# Binder swaps against Acinetobacter N-acetylglutamate synthase

The target was N-acetylglutamate synthase from Acinetobacter.

Target sequence: MLFKYALDQFLIQKIDELPEQIIELSLVSQNEGFRFINRLIDEYQSGQNCFDQEGEALYSMQYANQLIAIGGINTTLNKDMGRLRRFYVHPEYRRHGMGELLLRAIEEHAKKYFNEIVLYTDTHRAAAFYKKMGYSETNIPNSNFSKRMK

Starting binder: NLEDGYRVVLRIEQLNSDDPKPLLVLPDVDLEAVLKEVKEKMKVKKITIFVRTKSKERLEKVKEIGKKLGIEVIEEN

Computed backbone of the complex, before any changes:
């Protein structure tokens, strides 16, 4: 039976498959100059990265049957360290702390497996967002921000 | 509207999953109806309501709904 009220709200959940709507979200991200959602799709479909190793997870946010945000956590060569990857919120839904809620869900999962989360971002807006979320600049290779979970 | 920073998030724990599902409920939506639908349709183990607001009136309304339905309400800053 259909959800009349709950699916017209913003639902965050861990996913085991890419939803079809990821293609539409990738086009939106390309219009903003980003290519990493395309890489998410390519690597997921090829089997190179399905976010399926121990501690890894991919999360979606949906509103009224529309995919509006995605983000995940991968392992690194350092077992204590997870890497935030493919974090994107549809620009029309960057309100009400949507990015904050999605990141908190990912972090709640990740802290069970990792002591630290690292990430790389090259935009001022994303950097400001992560700083607000408690991330600090770091010199860890291939990263510019990190946060201790424990 | 959202003028007082009002936010309600349900943390939904299901019987058949270890992955809690956050659900943001918008201010103009009937919270009690959403809660009843979630309890009916999602095989709920536990729901917790997280509310952030500067409005005493809005906070008390959320607490009343939680009390009516036996659902814990936690106030966030």
């Amino acid at each position: 039976m259909l959800f009349k009220y709950a699916l017209d709200q913003f639902l965050i959940q861990k996913i085991d498959e890419l939803p079809e709507q990821i293609i539409e979200l990738s086009l939106v991200s390309q219009n903003e100059g980003f290519r990493f959602i395309n890489r998410l799709i390519d690597e997921y479909q090829s089997g190179q990265n399905c976010f399926d190793q121990e501690g890894e997870a991919l999360y979606s946010m949906q509103y009224a049957n529309q995919l509006i945000a995605i983000g995940g956590i991968n392992t690194t060569l350092n077992k204590d360290m997870g890497r935030l990857r493919r974090f994107y919120v549809h620009p029309e839904y960057r309100r009400h702390g949507m990015g904050e809620l999605l990141l908190r869900a990912i972090e709640e999962h990740a802290k069970k497996y990792f002591n630290e989360i690292v990430l790389y971002t090259d935009t001022h807006r994303a950097a400001a967002f992560y700083k607000k979320m408690g991330y600090s600049e770091t010199n860890i290779p291939n990263s510019n921000f990190s946060k201790r979970m424990k | 509207n959202l003028e007082d920073g009002y936010r309600v998030v349900l943390r939904i724990e299901q019987l058949n999953s270890d992955d809690p599902k956050p659900l943001l409920v918008l201010p103009d939506v009937d919270l009690e109806a959403v809660l009843k639908e979630v309890k009916e349709k999602m095989k709920v183990k536990k729901i917790t309501i997280f509310v952030r607001t500067k409005s005493k009136e809005r906070l008390e309304k959320v607490k009343e709904i939680g009390k009516k339905l036996g659902i814990e309400v936690i106030e966030e800053n």

All structures and binding effects described here came from computation, not from experiment.

## L to I at position 23

The binder's L23, on its second strand, rested against target A6, Q9 and L11. Swapping it for I gave a far poorer predicted binder, and the parent sequence was kept. No reliable complex emerged. Isoleucine branches closer to the backbone than leucine, so shape may have mattered as well as hydrophobicity.

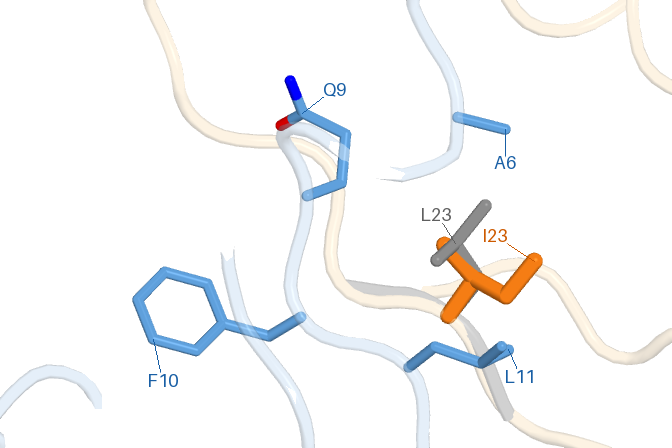
L to I at position 23, overlaid on the parent pose, with the old side chain gray, the new one orange and target A6, Q9, F10 and L11 blue. These views use one predicted model apiece and draw its polar contacts as dashes; a bond that most other predictions lack is treated as absent in the text.

## V to A at position 29

V29, a binder loop residue touching target Q9, became A. The swap was predicted to weaken binding greatly and was dropped. The mutant had no dependable placement, perhaps because the two missing methyl groups had supported the loop against the target.

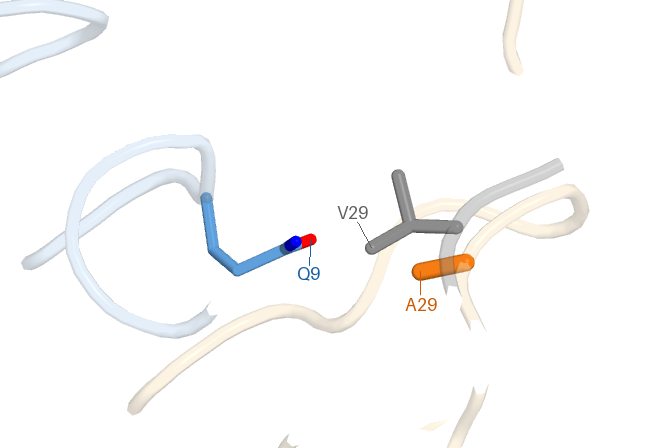
V to A at position 29, beside target Q9.

## L to K at position 15, K to S at position 21

Binder L15 had no steady partner on the target, while K21 lay against target Q13. The double mutant came out ahead in the prediction and became the parent sequence.

K15 made no lasting contact, and S21 only grazed target L11, I12 and Q13. Nearby, however, binder D18 gained a backbone hydrogen bond to target K112, and binder D19 gained a salt bridge to that lysine and a hydrogen bond to target H109. These may have outweighed losses elsewhere, including the bridge from binder R7 to target E100. Neither swap could be credited alone.

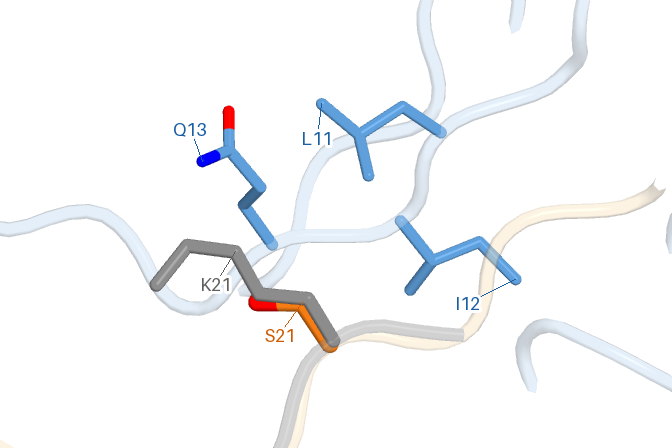
K to S at position 21, with target L11, I12 and Q13.

## L to V at position 24, A to I at position 33, V to I at position 34

Binder L24 paired its backbone with target F10 and nestled among F10, M98 and L101. On the binder's first helix, A33 touched target Y5 and V34 brushed it. Together the swaps were predicted to be very harmful, and none was kept. Without a trustworthy pose, lost packing at 24 could not be told apart from crowding at the helix.

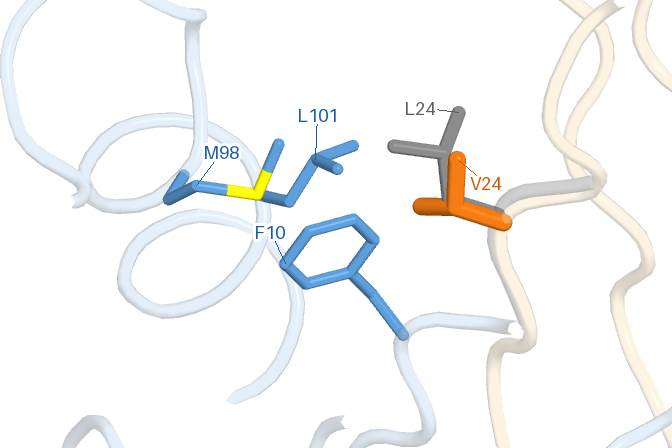
L to V at position 24, overlaid on the parent pose near target F10, M98 and L101.

## L to P at position 24

The same leucine, with its backbone bond and hydrophobic contacts, was next changed to P alone. This mutant fell far behind in the prediction and was discarded. It had no clear binding geometry. Proline lacks an amide hydrogen and fits strands poorly, so it probably disrupted the pairing with target F10.

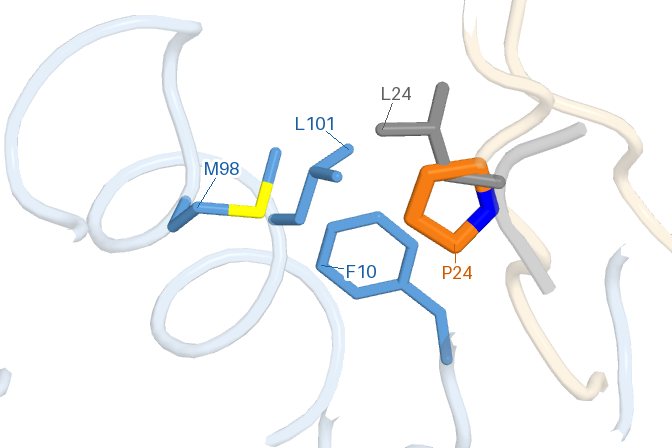
L to P at position 24, with target F10, M98 and L101.

## L to H at position 26, K to F at position 41

Binder L26 made a backbone hydrogen bond to target Q9 and leaned on F10 and Y63; binder K41 touched target F3. The mutant was a much poorer predicted binder and was set aside. Its contacts could not be assigned. A polar histidine may have suited the aromatic patch badly, but either swap could have been responsible.

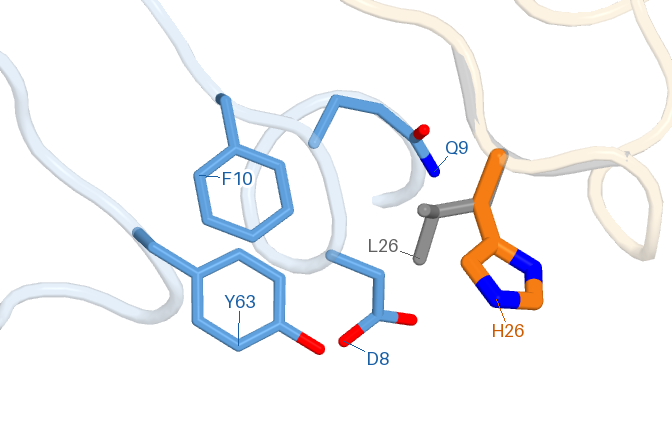
L to H at position 26, overlaid on the parent pose near target D8, Q9, F10 and Y63.

## D to H at position 19, V to H at position 29

Binder D19 touched target K14, hydrogen-bonded to Y59 and H109, and formed a salt bridge with K112. Binder V29 lay against target Q9. Histidines at both sites were predicted to weaken binding sharply, so the parent sequence stood. No credible complex was found; a lost negative charge and a crowded loop were both possible causes.

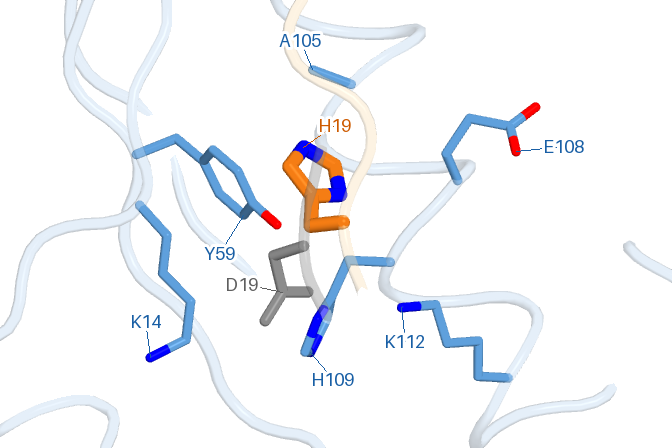
D to H at position 19, with target K14, Y59, H109 and K112.

## K to Y at position 41

Binder K41, lying against target F3, was swapped for Y. The mutant came out far behind in the prediction and was not kept. There was no reliable pose to explain why, though a rigid ring may not have fitted where a flexible lysine did. An aromatic neighbor was no guarantee of useful stacking.

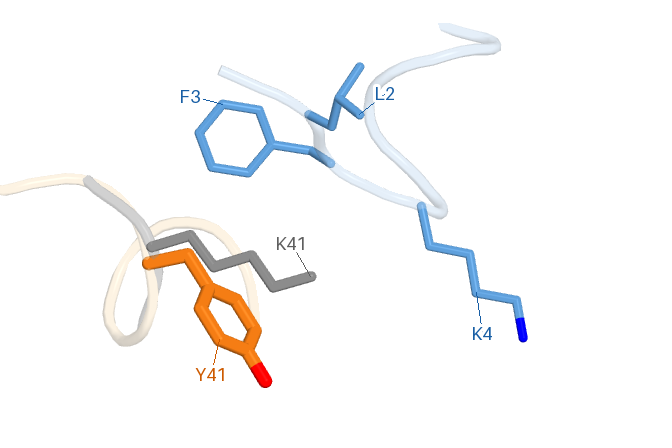
K to Y at position 41, overlaid on the parent pose near target L2, F3 and K4.

## E to K at position 37, M to K at position 42

Binder E37 lay along target F3, K4 and Y5 and hydrogen-bonded to the backbone of K4, Y5 and A6. Binder M42 touched target F3. The two lysines were predicted to be severely harmful and were rejected. The mutant's placement was uncertain. Lysine cannot accept hydrogen bonds from backbone amides as a carboxylate does, which plausibly contributed.

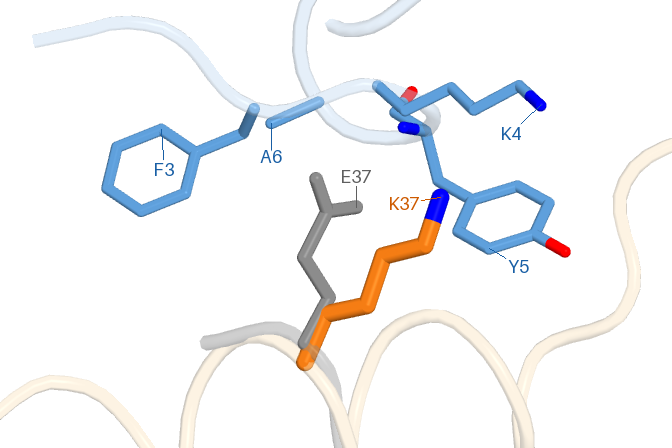
E to K at position 37, overlaid on the parent pose near target F3, K4, Y5 and A6.

## P to Y at position 22

Binder P22 paired its backbone with target I12 and touched both I12 and A105. Tyrosine here was predicted to strengthen binding, and the mutant became the parent sequence.

Y22 kept those contacts and added a hydrogen bond to target E108. Binder R7 regained its bridge to target E100, and binder R52 no longer sat near the like charge of target R104. The tyrosine probably helped by covering a nonpolar surface while its hydroxyl reached a polar partner beyond it.

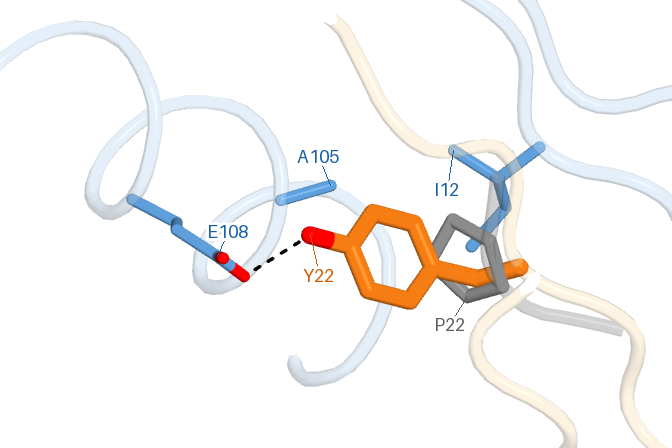
P to Y at position 22, with target I12, A105 and E108.

## D to Q at position 19

Binder D19, then in contact with target K14, H109 and K112, became Q. The result was a poorer predicted binder, and D was retained. Q19 touched target K14 and hydrogen-bonded to Y59 and H109, but the salt bridge to K112 was gone. Neutral hydrogen bonds apparently did not make up for the charge pair.

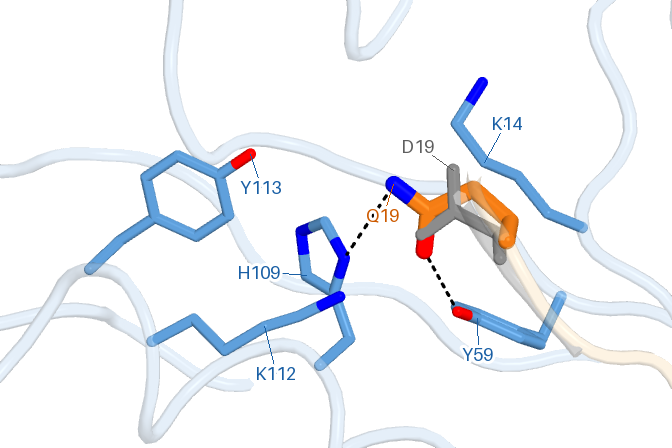
D to Q at position 19, with target K14, Y59, H109, K112 and Y113.

## S to I at position 21, K to I at position 39, R to E at position 52

Binder S21 skimmed target L11, I12 and Q13. Binder K39 had no steady contact, and R52 hardly reached target E100. The triple mutant was a better predicted binder and was carried forward.

I21 settled against target L11 and Q13, while binder L2 gained contacts with target F10, H96 and M98. Binder I39 and E52 had no steady partners, and D19 lost its bonds to target H109 and K112. Added hydrophobic packing may have outweighed that loss, though the swaps were not tested separately.

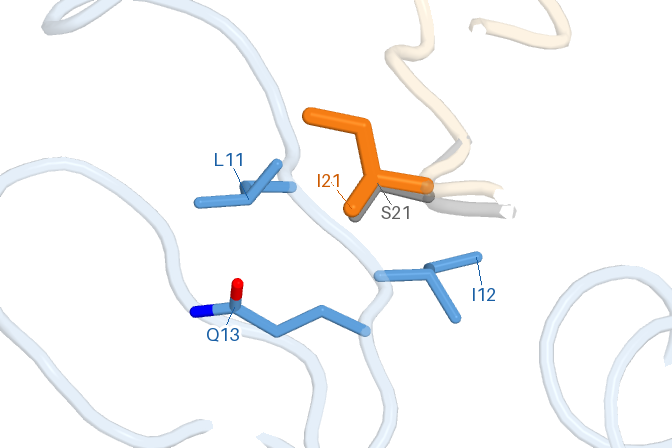
S to I at position 21, with target L11, I12 and Q13.

## L to E at position 2, R to M at position 7, A to E at position 33

Binder L2 covered target F10, H96 and M98, and binder A33 touched target Y5. Binder R7 bonded to the backbone of target G97, bridged to E100 and lay on L101, close to the like charge of R104. The swaps were predicted to be harmful and were dropped.

E2 made no steady contact, M7 kept only target L101, and E33 still touched target Y5. Any relief from charge repulsion seemed too small to repay the lost packing and polar bonds.

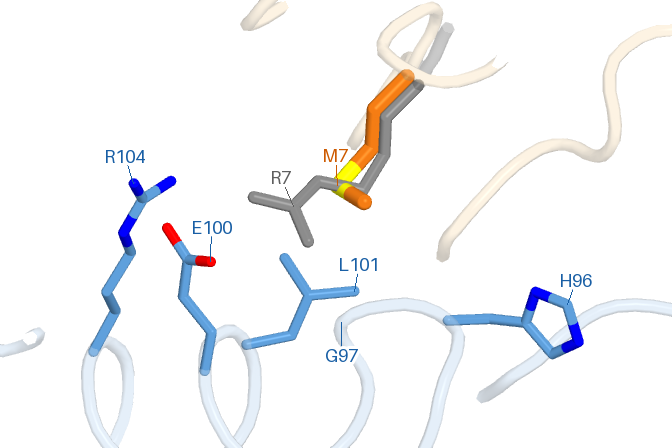
R to M at position 7, with target H96, G97, E100, L101 and R104.

## R to T at position 7, Y to V at position 22, E to V at position 76

Binder R7, Y22 and E76 each had a charged partner on one target helix: E100, E108 and R104, respectively. Replacing all three was predicted to weaken binding greatly, leaving the parent sequence in place. T7 and V76 lost steady contact, and V22 held only target I12. The shorter side chains probably could not reach the helix.

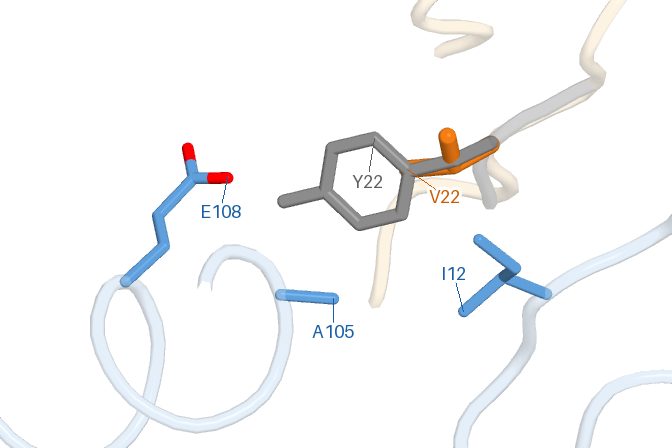
Y to V at position 22, with target I12, A105 and E108.

## R to Y at positions 7 and 11, E to I at position 37

Binder R7 and R11 formed salt bridges with target E100 and E108, while binder E37 held the target backbone from K4 to A6. The mutant came out far behind in the prediction and was discarded.

Y7 touched target L101 and hydrogen-bonded to R104, binder Y11 had no steady partner, and binder I37 touched only target L7. Losing both bridges and the backbone bonds likely cost more than the new contacts returned.

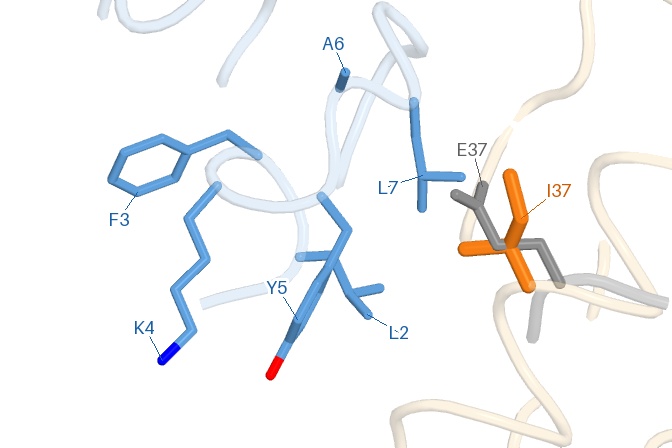
E to I at position 37, with target residues L2 through L7.

## L to E at position 2, R to G at position 7, D to G at position 19

Binder L2 sat on the patch around target M98, R7 engaged target G97, E100 and L101, and binder D19 touched target K14. This mutant was a far poorer predicted binder and was not adopted. All three positions lost steady contact. Glycine removed two side chains outright and may also have loosened the binder's fold.

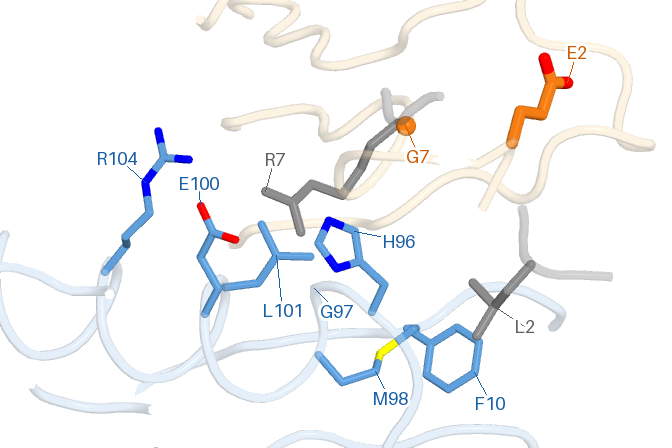
R to G at position 7 and L to E at position 2, with target F10, H96, M98, E100 and L101.

## L to A at position 24

Binder L24, seated among target F10, M98 and L101, was shortened to A. The swap was predicted to weaken binding, and L stayed. A24 preserved the backbone bond to target F10 but lost the packing, and binder Y22 lost its bond to target E108. Strand pairing thus seemed to supply only part of this position's value.

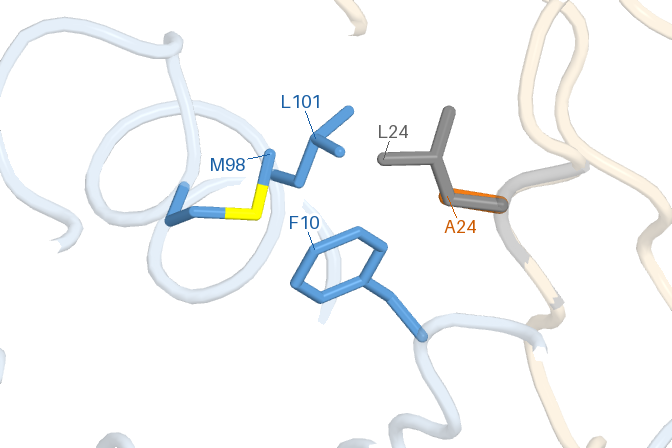
L to A at position 24, with target F10, M98 and L101.

## Y to W at position 22, L to D at position 26

Binder Y22 touched target I12 and A105 and bonded to E108; binder L26 rested on target F10 and Y63. The pair came out behind in the prediction and was not kept.

W22 spread onto target R104 and E108 but gave up the side-chain hydrogen bond. D26 kept only the backbone bond to target Q9. Lost packing on the aromatic patch was a plausible cause, although the effect of tryptophan alone remained unknown.

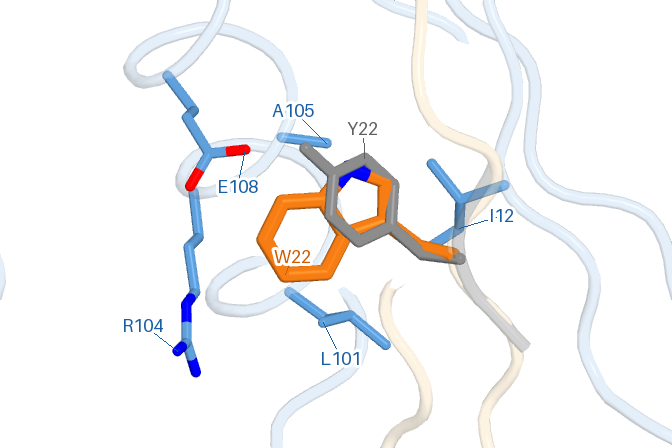
Y to W at position 22, with target I12, L101, R104, A105 and E108.

## What the predictions favored

The best design was the mutant with swaps at positions 21, 39 and 52, a far better predicted binder than the start. In all, it carried L to K at position 15, K to I at 21, P to Y at 22, K to I at 39 and R to E at 52.

Final binder: NLEDGYRVVLRIEQKNSDDPIYLLVLPDVDLEAVLKEVIEKMKVKKITIFVETKSKERLEKVKEIGKKLGIEVIEEN

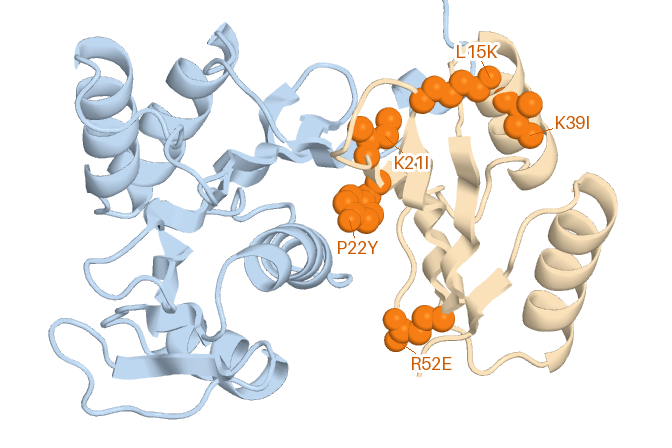
The final complex, with the target pale blue, the binder pale orange and side chains that differ from the start as orange spheres.

The predictions favored a binder strand paired with the backbone of target F10 and I12, carrying tyrosine at 22 to reach target E108 and leucines at 23 and 24 for close nonpolar packing. They also preferred valine to alanine at 29, lysine to tyrosine at 41, and aspartate to glutamine at 19, although the salt bridge at 19 was absent from the best design.

Combined swaps supported, less directly, hydrophobic side chains at binder positions 2, 21 and 26, arginines at 7 and 11 facing target E100 and E108, and glutamates at 37 and 76 facing the target's N-terminal backbone and R104. The predictions disfavored proline or alanine at 24, isoleucine at 23, and combinations that put charges on the hydrophobic patches or stripped away the polar contacts around them.